# Designing a minibinder against MioC, substitution by substitution

The binder covers a patch of MioC, a flavodoxin-like protein from Gammaproteobacteria, where a methionine-bearing loop runs into a helix studded with acidic side chains and a tyrosine. Neighbouring loops add polar and nonpolar edges. The 82-residue minibinder meets this surface mainly with its first two helices.

Target sequence: MEIDLIVGSMMGAAEYVADELEQDLIDKHQVTQHLDADLEELATDGSHIWLVCTSTHGAGDFPDNIQPFVDQLKTQSPDLSQLKYGIIALGSSQYDTFCQAGRNMDKLLTELGAKRIGKRLEIDAEEQPVPEDSALEWLPGWRDELEA

Starting binder: MRELTPEQRFVLRQTLRMIRHVFKKIERGQAGDPEFQARAAEYKREIRAALLALGFDEAWVERVLNGSDAAEAIAMVEEYLQ

All structures and effects on binding here are computed estimates, not measurements. A script chooses the substitutions, all in the binder, and each trial is built on and compared with the best design so far.

## Trial 1: Arg17Asn and His21Met

Q: In the first helix, Arg17 touches the target's Tyr16, Ala125 and Pro131, hydrogen-bonding to the Ala125 backbone. His21 touches target Tyr16 and hydrogen-bonds to Asp19. What do Arg17Asn and His21Met do?

A: The modelled interface improves greatly, and both are kept. Asn17 lies against target Tyr16 and Pro131, and Met21 against Glu15 and Tyr16. The binder shifts, bringing its Phe10 onto target Ser92 and Ala125. Better seating may outweigh the lost hydrogen bonds, though neither substitution can be credited alone.

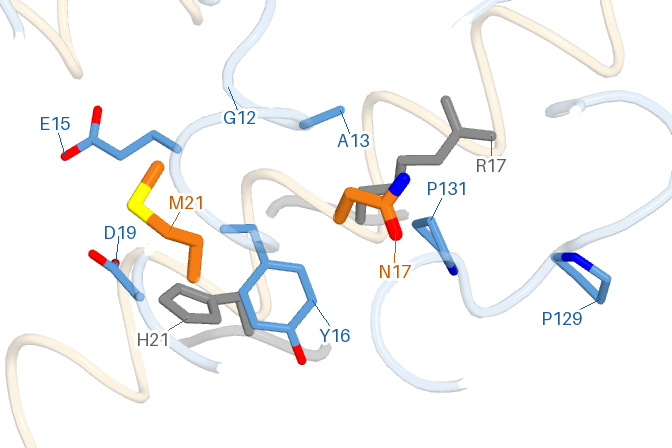
Arg17Asn and His21Met near target Glu15, Tyr16 and Pro131, with old side chains gray, new ones orange and target residues blue. In every panel, a dashed line is a polar contact in that particular model; a bond that most other predictions lack is treated as absent in the text.

## Trial 2: Gln14Phe

Q: Gln14, in the first helix, rests against the target's Met11. How does Gln14Phe fare?

A: It comes out far behind in the prediction. Phe14 touches target Met11 and Ala13, but binder Lys25 loses its salt bridge to Glu15. The ring may be too bulky to fit without disturbing other contacts.

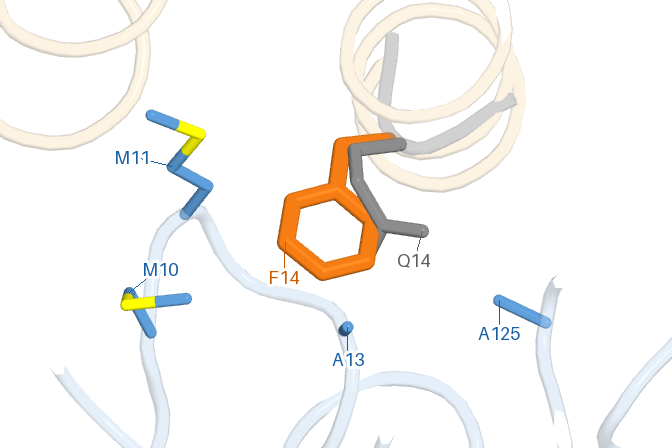
Gln14Phe beside target Met11 and Ala13.

## Trial 3: Gln14Lys

Q: What about Gln14Lys, which puts a positive charge at that same contact with target Met11?

A: The calculation strongly disfavors it and cannot place the binder reliably. Although the target is acidic, this spot is largely nonpolar and may offer a charge little compensation.

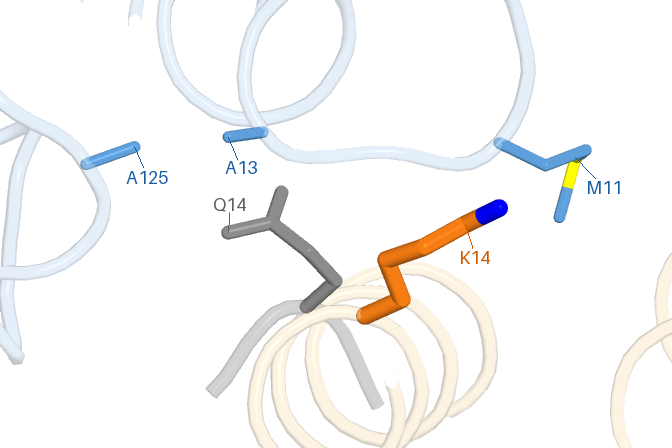
Gln14Lys near target Met11, Ala13 and Ala125.

## Trial 4: Arg13Phe and Tyr43His

Q: Arg13, in the first helix, hydrogen-bonds to the target backbone at Ala125 and Glu126 and touches Pro129. Tyr43, in the second, covers target Ser9, Met11 and Gly12 and hydrogen-bonds to Glu15. What follows from Arg13Phe with Tyr43His?

A: The prediction is about level, and neither is adopted. Phe13 lies against target Ala125 and Glu126, while His43 keeps the Met11, Gly12 and Glu15 contacts and adds a hydrogen bond to Tyr16. The binder shifts, and gains and losses may cancel.

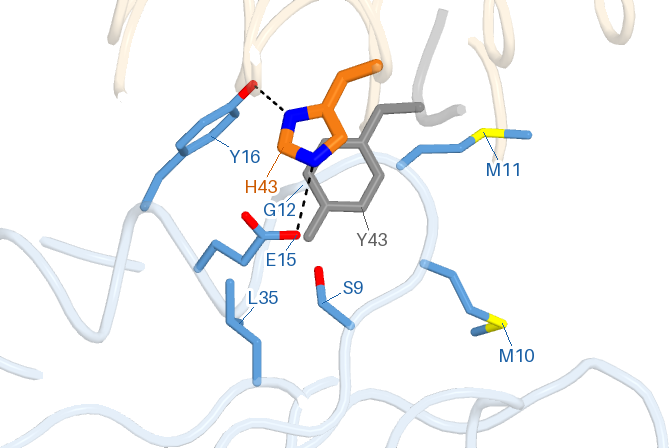
Tyr43His among target Met11, Gly12, Glu15 and Tyr16.

## Trial 5: Lys25Arg

Q: Lys25, in the first helix, forms salt bridges with the target's Glu15 and Asp19. Does Lys25Arg change anything?

A: It comes out ahead in the prediction and is carried forward. Both bridges remain, and binder Lys24 gains a hydrogen bond to target Tyr16. Arginine's broad guanidinium group may span two carboxylates better than lysine's single amine.

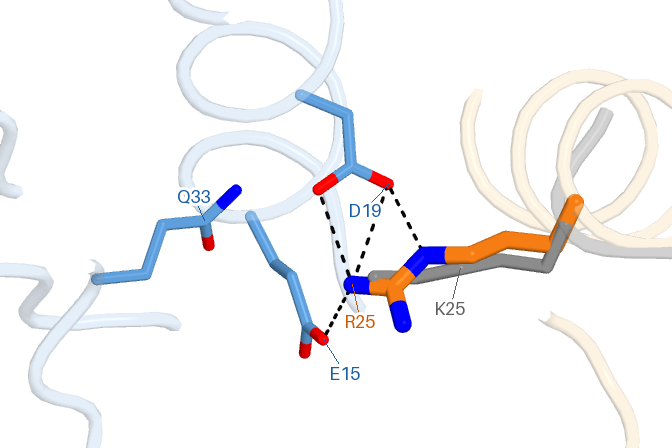
Lys25Arg facing target Glu15 and Asp19.

## Trial 6: Arg25Lys and Arg28Pro

Q: Arg25 bridges target Glu15 and Asp19, while Arg28, late in the same helix, pairs with Glu20 and touches Gln23. What happens with Arg25Lys and Arg28Pro?

A: The binder is much less likely to bind, by the model, and its position becomes uncertain. The earlier design held its place with Lys25, so suspicion falls on proline, which removes a charge and can disrupt a helix. It is not tested alone, however.

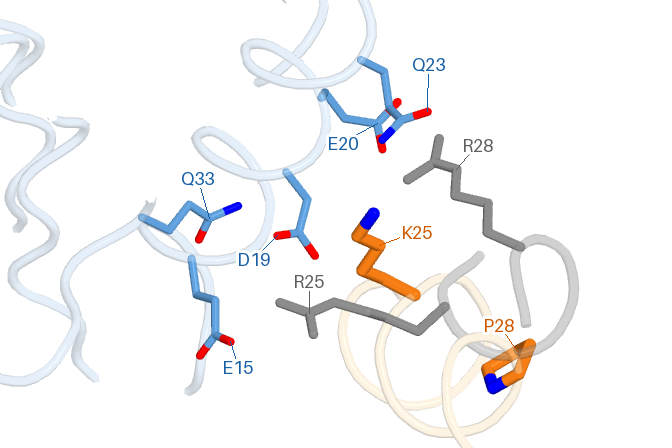
Arg25Lys and Arg28Pro, laid onto the earlier design's pose, near target Glu15, Asp19, Glu20 and Gln23.

## Trial 7: Gln14Glu and Gln30Glu

Q: Gln14 meets target Met11, and Gln30, in a binder loop, grazes target Gln23. How do Gln14Glu and Gln30Glu perform?

A: The modelled interface deteriorates sharply. Glu14 still touches Met11, Glu30 makes no lasting contact, and the salt bridges from binder Arg9 to target Glu126 and binder Arg28 to target Glu20 disappear. Two extra negative charges plausibly clash with this acidic surface.

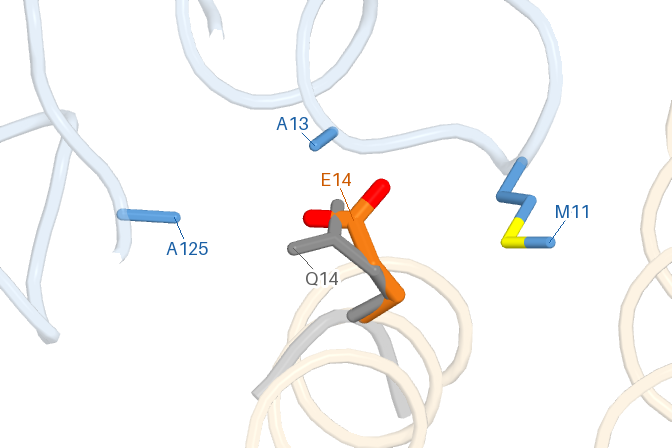
Gln14Glu beside target Met11, Ala13 and Ala125.

## Trial 8: Glu7Phe and Tyr43Ala

Q: Glu7, early in the first helix, only brushes target Gln94 and Tyr95. Tyr43 covers the target's Met11 loop and hydrogen-bonds to Glu15. What comes of Glu7Phe with Tyr43Ala?

A: The pair falls far behind in the prediction, with no dependable binding arrangement. Alanine can replace neither the ring's packing nor its hydrogen bond, a likely cause, though Phe7 may contribute.

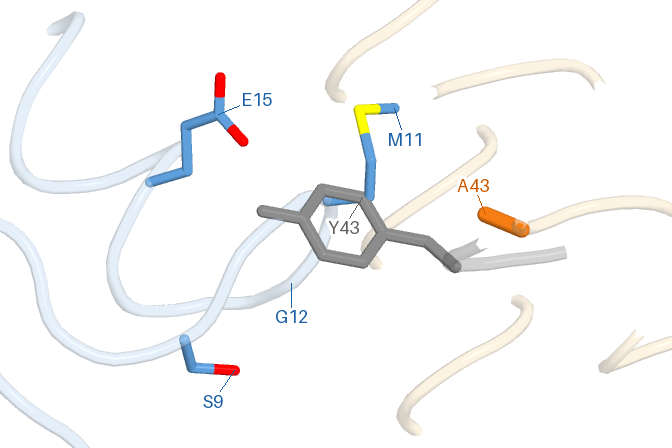
Tyr43Ala near target Ser9, Met11, Gly12 and Glu15.

## Trial 9: Met21Trp

Q: Met21 lies against the target's Glu15 and Tyr16. What is the effect of Met21Trp?

A: It is heavily disfavored by the calculation. Trp21 keeps both contacts and adds a hydrogen bond to target Asp19, but binder Asn17 loses its contact with Tyr16, and Lys24 its hydrogen bond there. The rigid ring probably crowds a site that flexible methionine fits.

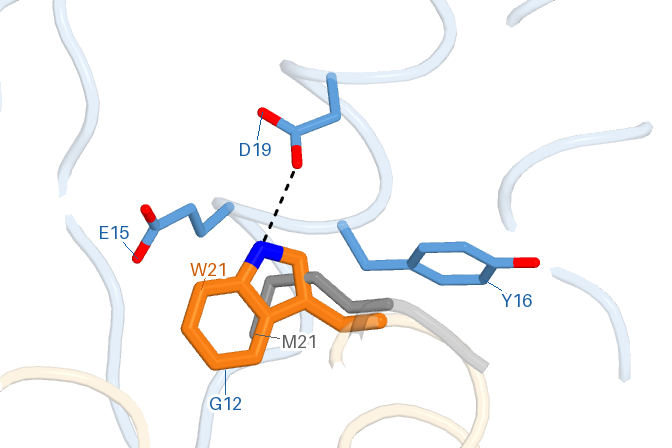
Met21Trp beside target Glu15, Tyr16 and Asp19.

## Trial 10: Phe10Tyr and Arg13Leu

Q: In the first helix, Phe10 sits on target Ser92 and Ala125, while Arg13 bonds to the backbone of Ala125 and Glu126 and touches Pro129. Where do Phe10Tyr and Arg13Leu lead?

A: This version is more likely to bind, by the model, and becomes the best design so far. Tyr10 keeps the same partners, and Leu13 retains only Pro129. Leucine suits proline's nonpolar ring, but the contacts do not explain the gain or show which substitution provides it.

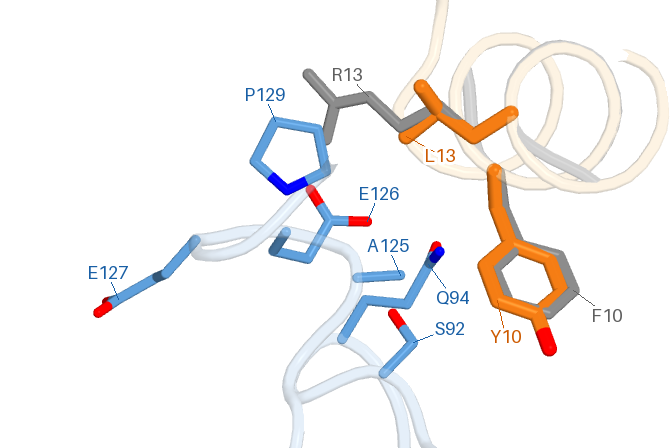
Phe10Tyr and Arg13Leu near target Ser92, Ala125, Glu126 and Pro129.

## Trial 11: Arg28Thr

Q: Arg28 forms a salt bridge with target Glu20 and leans on Gln23. How does Arg28Thr compare?

A: It comes out behind in the prediction. Thr28 has no persistent partner, and binder Asn17 and Lys24 each lose an interaction with target Tyr16. Short, neutral threonine apparently cannot stand in for arginine.

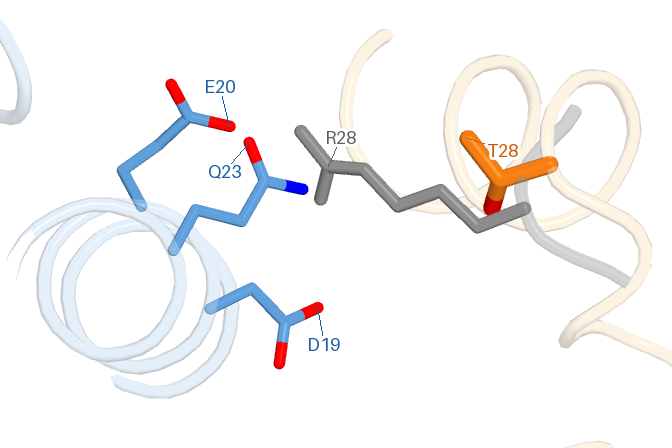
Arg28Thr opposite target Asp19, Glu20 and Gln23.

## Trial 12: Tyr10Asp

Q: Tyr10 rests on the target's Ser92 and Ala125. What does Tyr10Asp do?

A: The calculation strongly disfavors it and settles on no trustworthy placement. Aspartate gives up the ring and brings negative charge near target Glu126, and either could be costly.

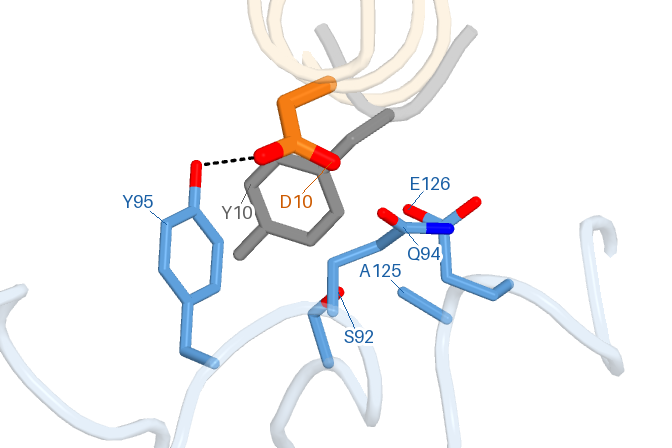
Tyr10Asp near target Ser92, Ala125 and Glu126.

## Trial 13: Arg28Lys

Q: Arg28 again starts out paired with target Glu20 and touching Gln23. What happens with Arg28Lys?

A: The modelled interface deteriorates greatly. Lys28 merely skims Gln23 and makes no bridge to Glu20, suggesting that arginine's reach and shape matter as well as its charge. The contacts do not explain why the setback exceeds threonine's.

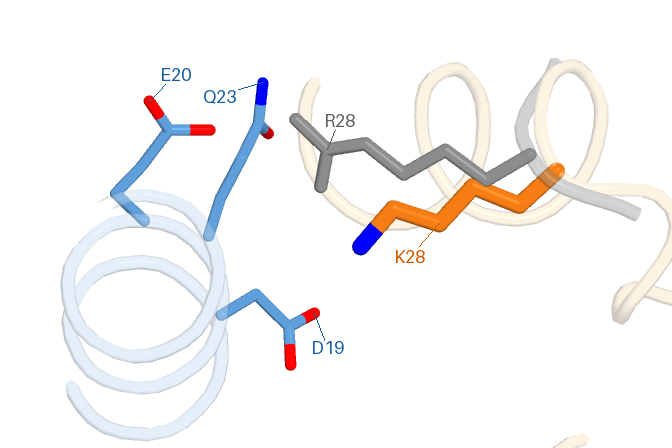
Arg28Lys opposite target Glu20 and Gln23.

## Trial 14: Tyr10Asp and Lys24Gly

Q: Tyr10 contacts target Ser92 and Ala125. Lys24, in the first helix, lies along target Tyr16, hydrogen-bonds to it and pairs with Glu20. How does Tyr10Asp fare alongside Lys24Gly?

A: Together they land far behind in the prediction. Asp10 hydrogen-bonds to target Gln94 and Tyr95 but sits close to the like-charged Glu126, and Gly24 holds on to nothing. Tyr10Asp is already a large setback alone, so the cost of glycine is unclear.

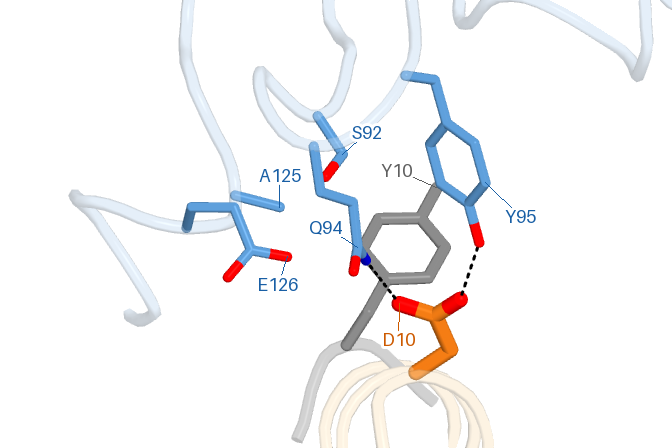
Tyr10Asp among target Gln94, Tyr95 and Glu126.

## Trial 15: Tyr10Leu and Phe36Leu

Q: Tyr10 covers target Ser92 and Ala125, and Phe36, in the second helix, presses against target Glu15. What results from Tyr10Leu and Phe36Leu?

A: The model finds this variant much less likely to bind. Leu10 touches target Ser92 and Tyr95 but leaves Ala125, while Leu36 hardly reaches Glu15 and Leu35. Flat rings may cover these surfaces better, though the two effects cannot be separated.

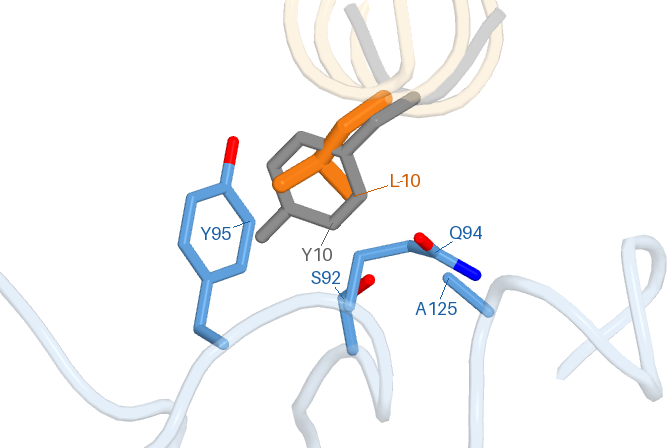
Tyr10Leu near target Ser92, Tyr95 and Ala125.

## Trial 16: Ile47Met

Q: Ile47, in the second helix, nestles against the target's Met11. What about Ile47Met?

A: It is strongly disfavored by the calculation, which leaves the binder's placement unresolved. Isoleucine's compact, branched shape may support Met11 better than a flexible chain, but there are no reliable contacts to confirm this.

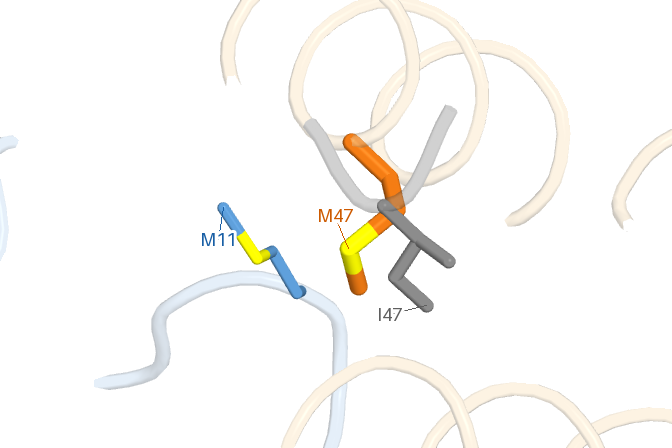
Ile47Met beside target Met11.

## What MioC wants from a binder

The best design overall comes from trial 10 and carries Phe10Tyr, Arg13Leu, Arg17Asn, His21Met and Lys25Arg. It comes out far ahead of the start in the prediction, with a confidently modelled interface.

Final binder: MRELTPEQRYVLLQTLNMIRMVFKRIERGQAGDPEFQARAAEYKREIRAALLALGFDEAWVERVLNGSDAAEAIAMVEEYLQ

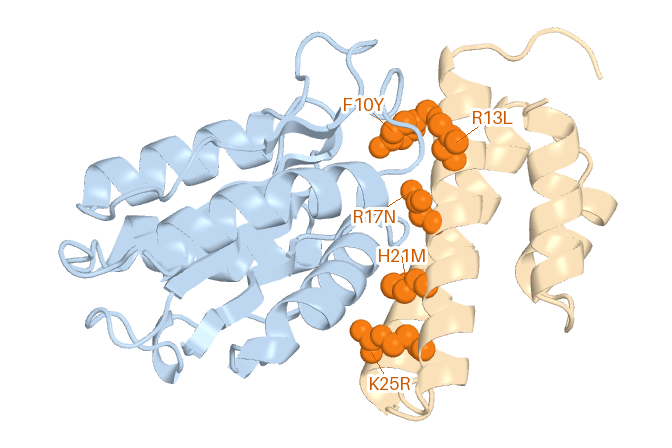
The final complex, with the target pale blue, the binder pale orange and side chains that differ from the start shown as orange spheres.

Around target Met11, the predictions favor keeping the binder's neutral Gln14, branched Ile47 and a ring at position 43 that can hydrogen-bond to Glu15. Around target Tyr16, they favor small Asn17 and flexible Met21, with Lys24 alongside. Along the acidic helix, they favor arginine over lysine at binder position 25, facing Glu15 and Asp19, and at 28, facing Glu20. Binder Phe36 and Arg39 also meet Glu15, though neither is tested alone.

At the other end, the calculation favors an aromatic ring at binder position 10, over target Ser92 and Ala125, with Leu13 against Pro129. It disfavors added negative charge near the target's acids and extra bulk at binder positions 14 and 21. Even substitutions that keep charge or hydrophobicity can be predicted to cost heavily, so shape deserves as much attention as chemical class.